# Side-chain changes in a nanobody against a plasmid stabilization protein

The surface this nanobody covers on its target, a bacterial plasmid stabilization system protein, is a helical face with a stretch of beta strand beside it. Nonpolar side chains there lie among charged and polar ones, and the binder reaches them mainly through its third complementarity-determining loop, CDR3. All structures and effects on binding described here are computed, not measured.

Target sequence: MNRELLRSSAFLRSARRFVKKHPEIVRSLQRTLESLAEDAFQPSLKTHKLKGELAESWACSAGYDLRIVFKFLQQESGEAILLQTIGTHDEVY

Starting nanobody: EVQLVESGGGLVKPGGSLRLSCAASGRTDIIAAMAWFRQAPGKEREFVSAINKRGSIQYADSVKGRFTISRDNAKNSLYLQMNSLRAEDTAVYYCAAAFFLLRLSDPEDFVYWGQGTLVTVSS

A model of the two together, with the target as the first chain:
């Protein structure tokens, strides 16, 4: 079952910065987003809930040292994922 | 990097037709979707049409039924066939490329842009 992916302006800014600085990561990000929409809890994604100030948010591995931070949203058409930002391990935790 | 070069703009009378082309070069393997946007003087850039790698197509309501987007994957080229042109279609038309299959009607989702090609529809 596929969930709709929604994006914030912060996600787009972070994605653009990483892609322009490191174009080699683009395919990994594309595959991660496809996997996330298909099944957010696939083992390879290593999806886990964040704590503290980000307690309603989740993170998954996007390859390399990157994490995608997102949250689930309920819509009339079903559950969706709001993409919040991309960061390195140190930036997220 | 990705480079996008538009061509095919020009002057045409109302009711006429034009075909725009956009040639993509460089890292074209990372392009997930391509689109046409347009900008008339004094207005914001507006969505015209998009096509993604899977063949899914979107049109703005204002051009639906008159414009046809297509892509030649072998040539890495994007096309826009514009029929039944009207004065309000006068604008600079831009080719754009996105890396992600997200909402593709928003210019913010597009990373690479061409220089634009002018289309003038006038008597």
């Amino acid at each position: 079952m596929n969930r709709e992916l929604l994006r914030s302006s912060a996600f787009l800014r972070s994605a653009r910065r990483f892609v322009k600085k490191h174009p080699e990561i683009v395919r990994s990000l594309q595959r991660t987003l496809e996997s996330l929409a298909e099944d957010a809890f696939q083992p390879s994604l290593k999806t886990h809930k964040l704590k503290g100030e980000l307690a309603e948010s989740w993170a998954c591995s996007a390859g390399y040292d990157l994490r995608i931070v997102f949250k689930f949203l309920q819509q009339e058409s079903g559950e969706a994922i709001l993409l919040q930002t991309i960061g390195t391990h140190d930036e997220v935790y | 990097e990705v480079q996008l070069v538009e061509s095919g703009g020009g002057l045409v009378k109302p009711g006429g037709s034009l075909r725009l082309s956009c040639a993509a070069s460089g890292r074209t393997d990372i392009i997930a979707a391509m689109a046409w946007f347009r900008q008339a003087p004094g207005k914001e850039r507006e969505f015209v049409s998009a096509i993604n790698k899977r063949g899914s197509i979107q049109y703005a309501d204002s051009v639906k039924g008159r414009f046809t987007i297509s892509r030649d994957n072998a040539k890495n080229s994007l096309y826009l066939q514009m029929n039944s042109l009207r004065a309000e279609d006068t604008a600079v038309y831009y080719c754009a490329a996105a890396f992600f299959l997200l909402r593709l009607s928003d210019p913010e989702d597009f990373v690479y842009w061409g220089q634009g090609t002018l289309v003038t529809v006038s008597s």

Residues are numbered sequentially along each chain, not by an antibody scheme. At the start, the binder's Phe100 lies against target Ala15, Val19, Leu29, Gln30 and Leu33, and its CDR1 residue Asp29 pairs with target Arg27. Each step mutates the binder and compares the variant with the parent sequence, meaning the best design up to that point.

Step 1. Aspartate 109, a CDR3 residue that forms a salt bridge with Arg7 on the target's strand, changes to phenylalanine. With this mutation, predicted binding gets far worse, and the parent sequence stays. The variant cannot be placed reliably on the target, so its contacts are unknown. A bulky, uncharged ring is probably a poor substitute for the arginine's small polar partner.

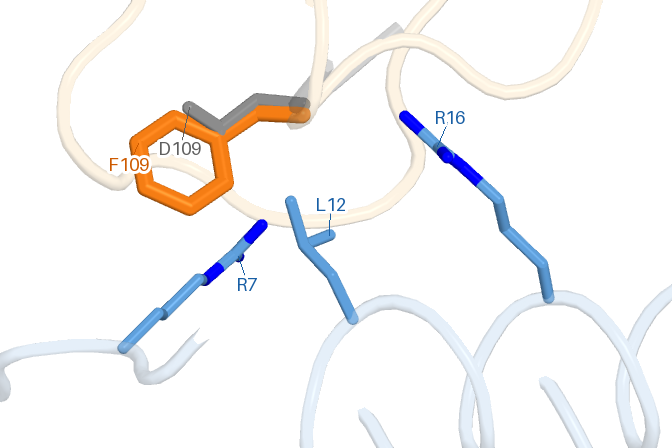
Aspartate 109 to phenylalanine, with the old side chain in gray, the new one in orange, and target Arg7, Leu12 and Arg16 in blue. In every panel, a dashed line is a polar contact in that particular model; some don't hold up in repeat predictions, and the text doesn't count them.

Step 2. Phenylalanine 99 to serine alters a CDR3 residue that rests on the target's helical Val19 and Val26 and shares a backbone hydrogen bond with its Gln30. The mutant is expected to bind far less avidly than the parent sequence and is dropped. No dependable binding arrangement emerges. Serine is small and polar, and likely leaves the valine surface uncovered.

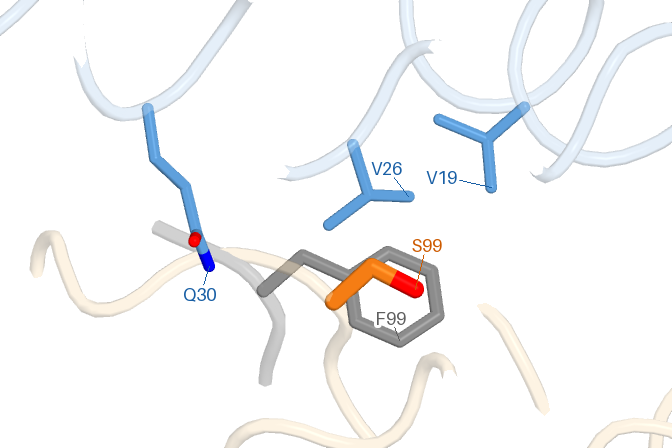
Phenylalanine 99 to serine, with target Val19, Val26 and Gln30.

Step 3. Aspartate 109 to lysine returns to the salt bridge with target Arg7. With lysine in place, modelled binding is far weaker than for the parent sequence, so aspartate remains. The variant's position on the target is uncertain, but the mutation reverses the charge, and repulsion from the arginine is a plausible cause.

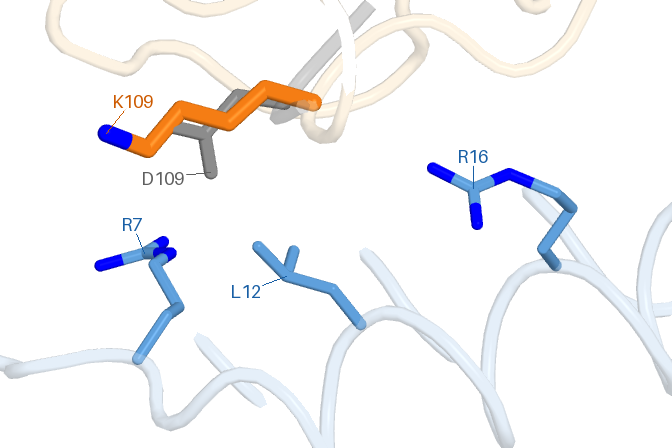
Aspartate 109 to lysine, with target Arg7, Leu12 and Arg16.

Step 4. Arginine 54 to tyrosine changes a CDR2 residue that only grazes the target's helical Glu34. The prediction marks this as probably a far better binder, and it becomes the parent sequence. Tyr54 hydrogen-bonds to Glu34. Elsewhere, binder Ile30 meets target Pro23, binder Leu102 meets target Phe11, and binder Phe110 gains a backbone hydrogen bond with target Arg16. Although arginine looks like the natural partner for a glutamate, the stiffer tyrosine may present its donor group in a better place and help seat the other loops.

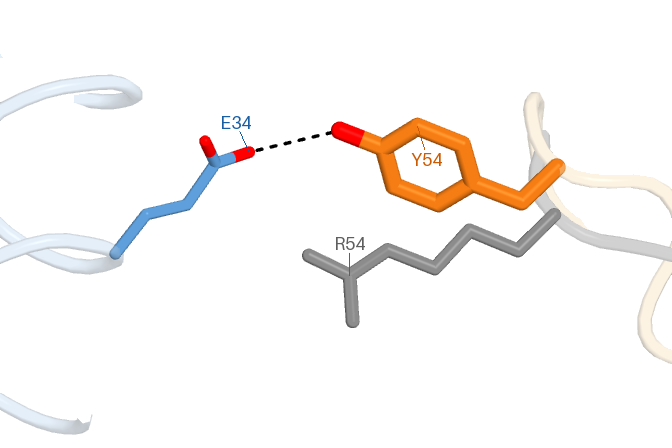
Arginine 54 to tyrosine, with target Glu34.

Step 5. Two CDR3 mutations come together, aspartate 109 to asparagine and valine 111 to phenylalanine. The aspartate pairs with target Arg7, while the valine touches target Arg16, Val19 and Lys20 and has a backbone hydrogen bond with Arg16. The computed result is tighter binding, and both are carried forward. Asn109 holds Arg7 through a hydrogen bond, and Phe111 spreads over target Leu12, Ala15, Arg16 and Val19. Binder Glu108 gains a salt bridge to Arg7 and Tyr54 settles against target Glu34, though contacts with target Pro23, Phe11 and Lys20 lapse. The ring plausibly covers the helix more fully, but this step cannot divide the credit between the mutations.

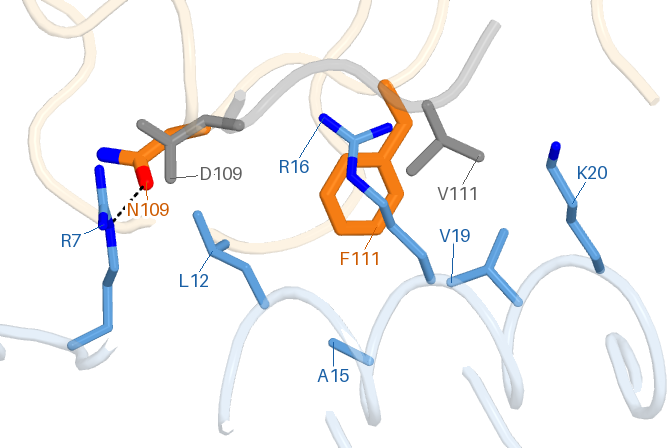
Valine 111 to phenylalanine and aspartate 109 to asparagine, with target Arg7, Leu12, Ala15, Arg16, Val19 and Lys20.

Step 6. Arginine 103 to phenylalanine replaces the CDR3 residue that forms a salt bridge with Glu4 on the target's strand. Of the two designs, the better predicted binder is by far the parent sequence, which is kept. Phe103 merely brushes target Arg7, and among several shifts elsewhere, binder Asn109 loses its hydrogen bond to that residue. The likely cost is the missing charge pair, which an aromatic ring cannot supply.

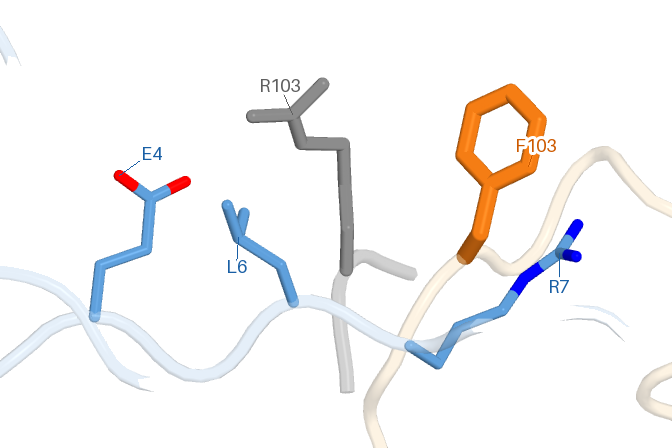
Arginine 103 to phenylalanine, with target Glu4, Leu6 and Arg7.

Step 7. Leucine 102 in CDR3, which lies against the target's strand at Leu5 and Arg7, changes to valine. Here predicted binding gets worse, and leucine stays. Val102 still touches Arg7 but no longer Leu5. Both side chains are hydrophobic, so the difference is probably reach, valine being a carbon shorter.

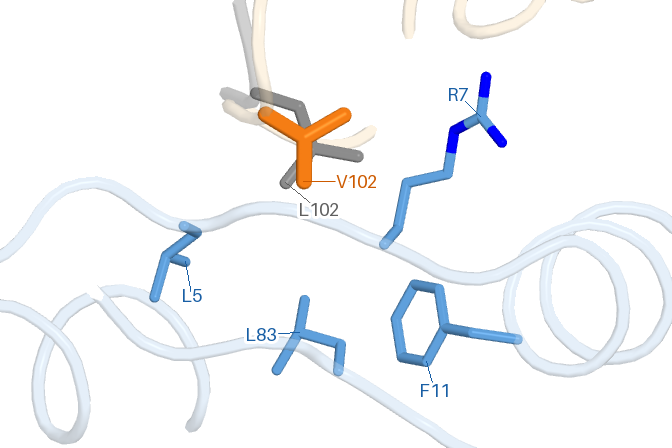
Leucine 102 to valine, with target Leu5, Arg7, Phe11 and Leu83.

Step 8. Aspartate 106 to glutamate lengthens another CDR3 salt-bridge partner of target Arg7. The mutant is expected to bind much as the parent sequence does, and is not adopted. Glu106 makes the same salt bridge, which suggests that this position can accommodate either length of acid.

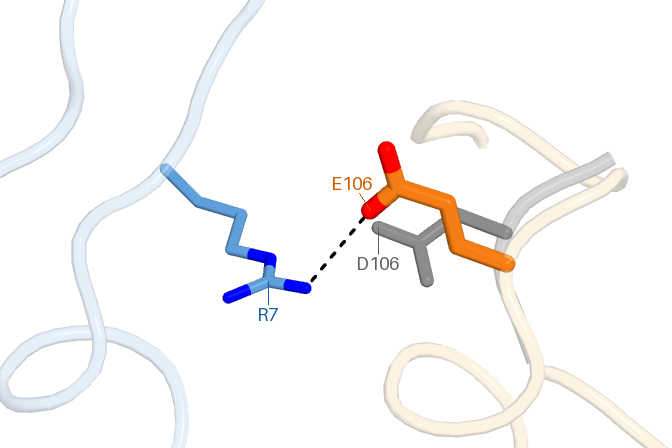
Aspartate 106 to glutamate, with target Arg7.

Step 9. Leucine 101 to histidine concerns a CDR3 residue in only glancing contact with target Glu34. With histidine in place, computed binding is weaker, so the parent sequence stands. His101 just reaches target Leu5, and binder Tyr54 no longer leans on Glu34. The residue's own contacts explain little, although leucine may help hold neighbouring side chains in position.

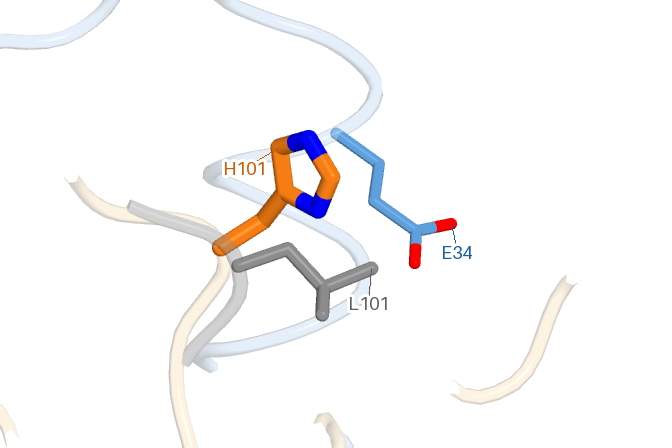
Leucine 101 to histidine, with target Glu34.

Step 10. Isoleucine 30 to tryptophan in CDR1 is combined with phenylalanine 110 to glutamate in CDR3. The isoleucine sits on target Val26 and Arg27 and has a backbone hydrogen bond with target Gln30, while the phenylalanine skims target Arg16. By prediction this is probably a far worse binder, and neither mutation is kept. The complex is too uncertain for contacts to be read. Tryptophan may be too large for its site, or glutamate may unsettle CDR3, and the two effects cannot be separated.

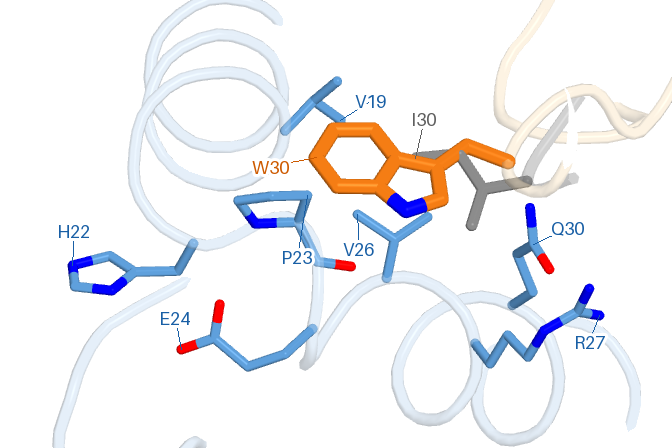
Isoleucine 30 to tryptophan, with the variant laid onto the parent sequence's pose near target Pro23, Val26, Arg27 and Gln30.

Step 11. Arginine 103 to tyrosine comes with tyrosine 112 to phenylalanine, both in CDR3. The arginine pairs with target Glu4, whereas Tyr112 has no lasting contact with the target. The computation gives much weaker binding, and the parent sequence stays. Neither new residue engages the target steadily, and binder Phe100 loses touch with target Ala15 and Val26. Given step 6, the lost salt bridge is the likelier cause, though a contribution from position 112 is not excluded.

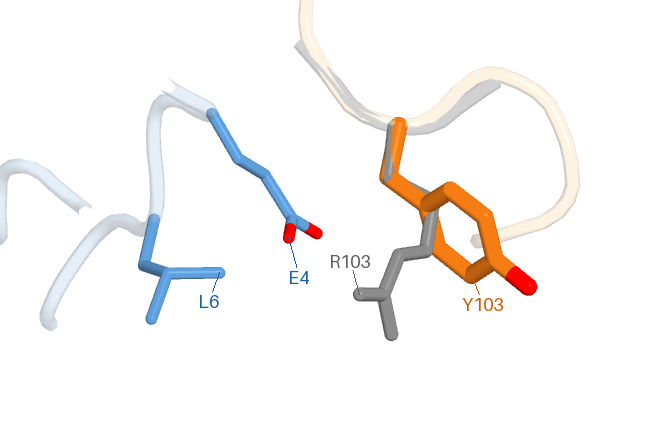
Arginine 103 to tyrosine, with target Glu4 and Leu6.

Step 12. Tyrosine 54 to leucine is paired with phenylalanine 111 to glutamate. The tyrosine lies against target Glu34 and hydrogen-bonds to it, and the phenylalanine covers target Leu12, Ala15, Arg16 and Val19. Between variant and parent sequence, the better modelled binder is the parent, which is retained. Leu54 makes no steady contact. Glu111 forms a salt bridge with Arg16 but leaves the nonpolar residues around it, and binder Phe100 slips off target Val19 and Val26. The new charge pair apparently does not repay the combined losses, to which either mutation may contribute.

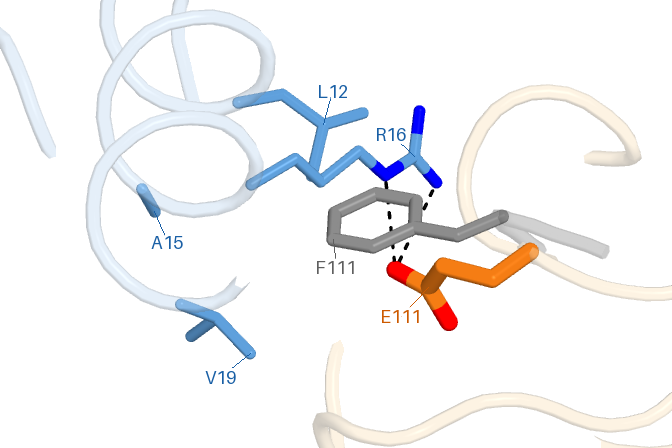
Phenylalanine 111 to glutamate, with target Leu12, Ala15, Arg16 and Val19.

Step 13. Tyrosine 112, at the end of CDR3 and without a steady target partner, changes to histidine. Predicted binding stays about where it was, and the parent sequence is unchanged. His112 has no regular contact either, so the position probably contributes little to the interface.

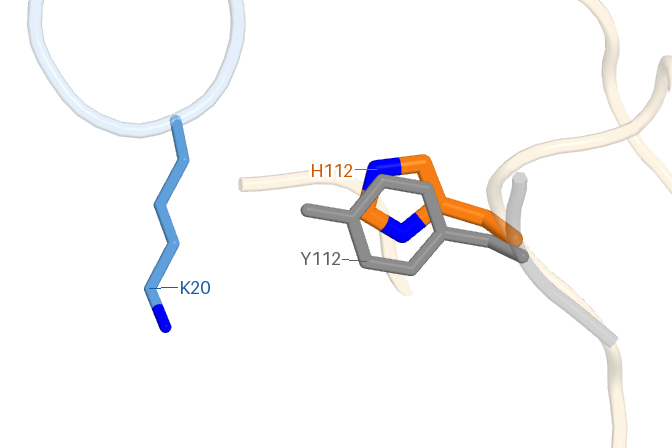
Tyrosine 112 to histidine, with target Lys20.

Step 14. Asparagine 109 to glutamate puts an acid where an amide hydrogen-bonds to target Arg7. This mutant is predicted to bind less avidly than the parent sequence and is set aside. Glu109 does form a salt bridge with Arg7, but in CDR2 the binder's Lys53 loses its own bridge to target Glu34, and Tyr54 no longer rests against that glutamate. The longer side chain may shift the binder, gaining one charge pair at the expense of another.

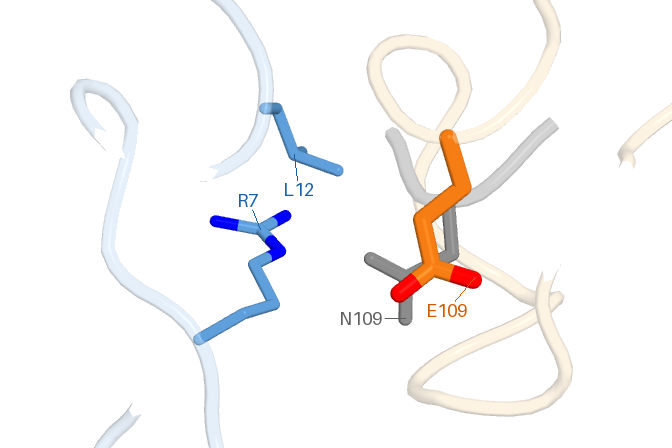
Asparagine 109 to glutamate, with target Arg7 and Leu12.

Step 15. Phenylalanine 99 to leucine revisits a residue that now touches target Val19 and has a backbone hydrogen bond with target Gln30. With leucine in place, modelled binding is stronger, and the variant becomes the parent sequence. Leu99 keeps both interactions. Binder Glu108 gains a backbone hydrogen bond with target Arg16, while binder Phe100 gives up target Ala15 and Val26. These contacts do not clearly explain the gain. Leucine may fit more easily than the ring while still supplying the nonpolar bulk that serine lacks.

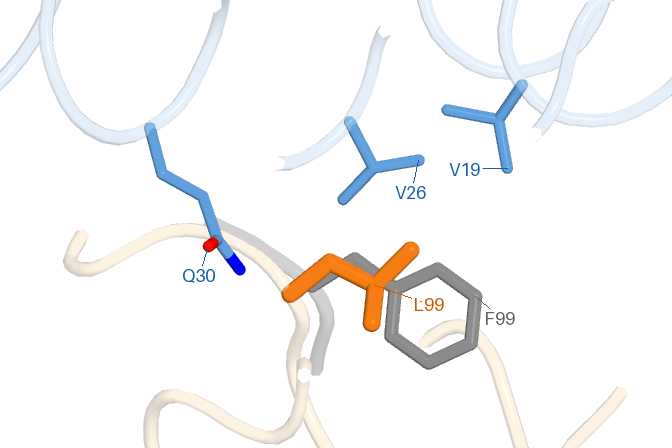
Phenylalanine 99 to leucine, with target Val19, Val26 and Gln30.

Step 16. Phenylalanine 111 to valine brings back the starting residue where the ring lies over target Ala15, Arg16 and Val19. The computed outcome is weaker binding, so phenylalanine stays. Val111 makes only faint contact with Arg16. This step isolates position 111 and supports the idea that the ring's wider coverage contributes to the gain in step 5.

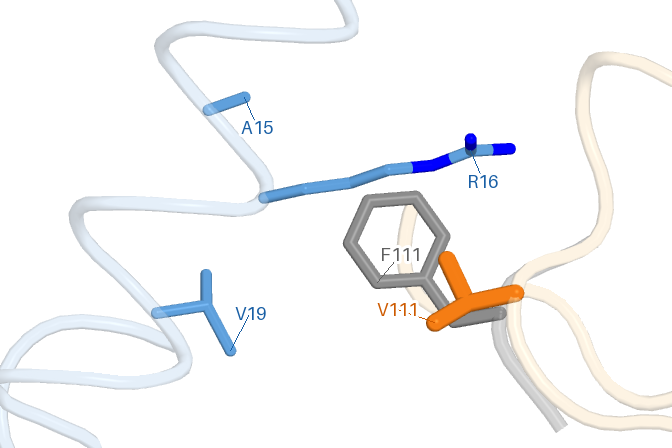
Phenylalanine 111 to valine, with target Ala15, Arg16 and Val19.

Step 17. Leucine 99 to glutamine accompanies phenylalanine 111 to tyrosine. Both old residues touch target Val19; the leucine also has its backbone bond with target Gln30, and the ring also covers target Ala15 and Arg16. Of the two designs, the parent sequence is the better predicted binder by a wide margin, and it is kept. Gln99 retains only the backbone bond, Tyr111 touches only Arg16, and binder Phe110 loses its backbone hydrogen bond with that arginine. Both mutations bring polar groups to a nonpolar patch, which probably disfavors burial, but their shares are unknown.

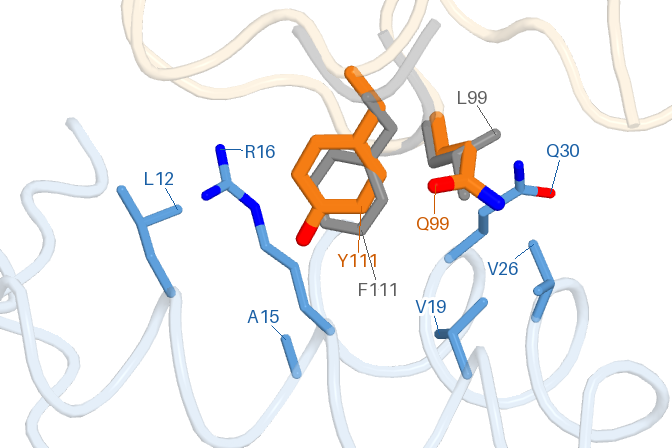
Leucine 99 to glutamine and phenylalanine 111 to tyrosine, with target Leu12, Ala15, Arg16, Val19, Val26 and Gln30.

The highest-ranked design of the series is the variant from step 15, which differs from the start by Tyr54, Leu99, Asn109 and Phe111. It is predicted to bind far better than the starting nanobody, and its interface is modelled with confidence.

Final nanobody: EVQLVESGGGLVKPGGSLRLSCAASGRTDIIAAMAWFRQAPGKEREFVSAINKYGSIQYADSVKGRFTISRDNAKNSLYLQMNSLRAEDTAVYYCAAALFLLRLSDPENFFYWGQGTLVTVSS

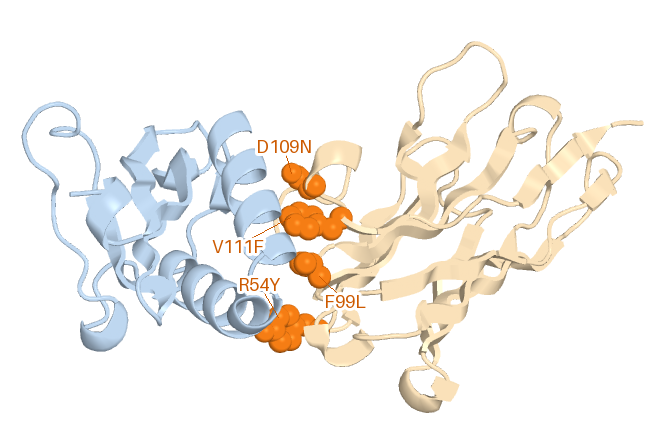
The whole final complex, with the target in pale blue, the binder in pale orange, and side chains that differ from the start as orange spheres.

On the target's helices, the predictions favor nonpolar cover: leucine at binder position 99 and phenylalanine at 111, both around target Val19. The binder's Phe100 and Ile30 extend that cover and its Asp29 pairs with target Arg27, though none of these is varied alone. At target Glu34, the favored arrangement is a hydrogen-bonding tyrosine at binder position 54, alongside the salt bridge from Lys53.

Along the target's strand, the predictions favor arginine at binder position 103 for target Glu4, and a leucine at 102, long enough to reach target Leu5. Target Arg7 is served by either acid at binder position 106, by Glu108, and by a short polar side chain at 109, asparagine in the best design. The predictions argue against long, bulky or positive residues at 109, aromatic rings at 103, histidine at 101, valine at 102 or 111, and polar side chains facing target Val19. They also suggest judging any new salt bridge by the contacts it displaces elsewhere.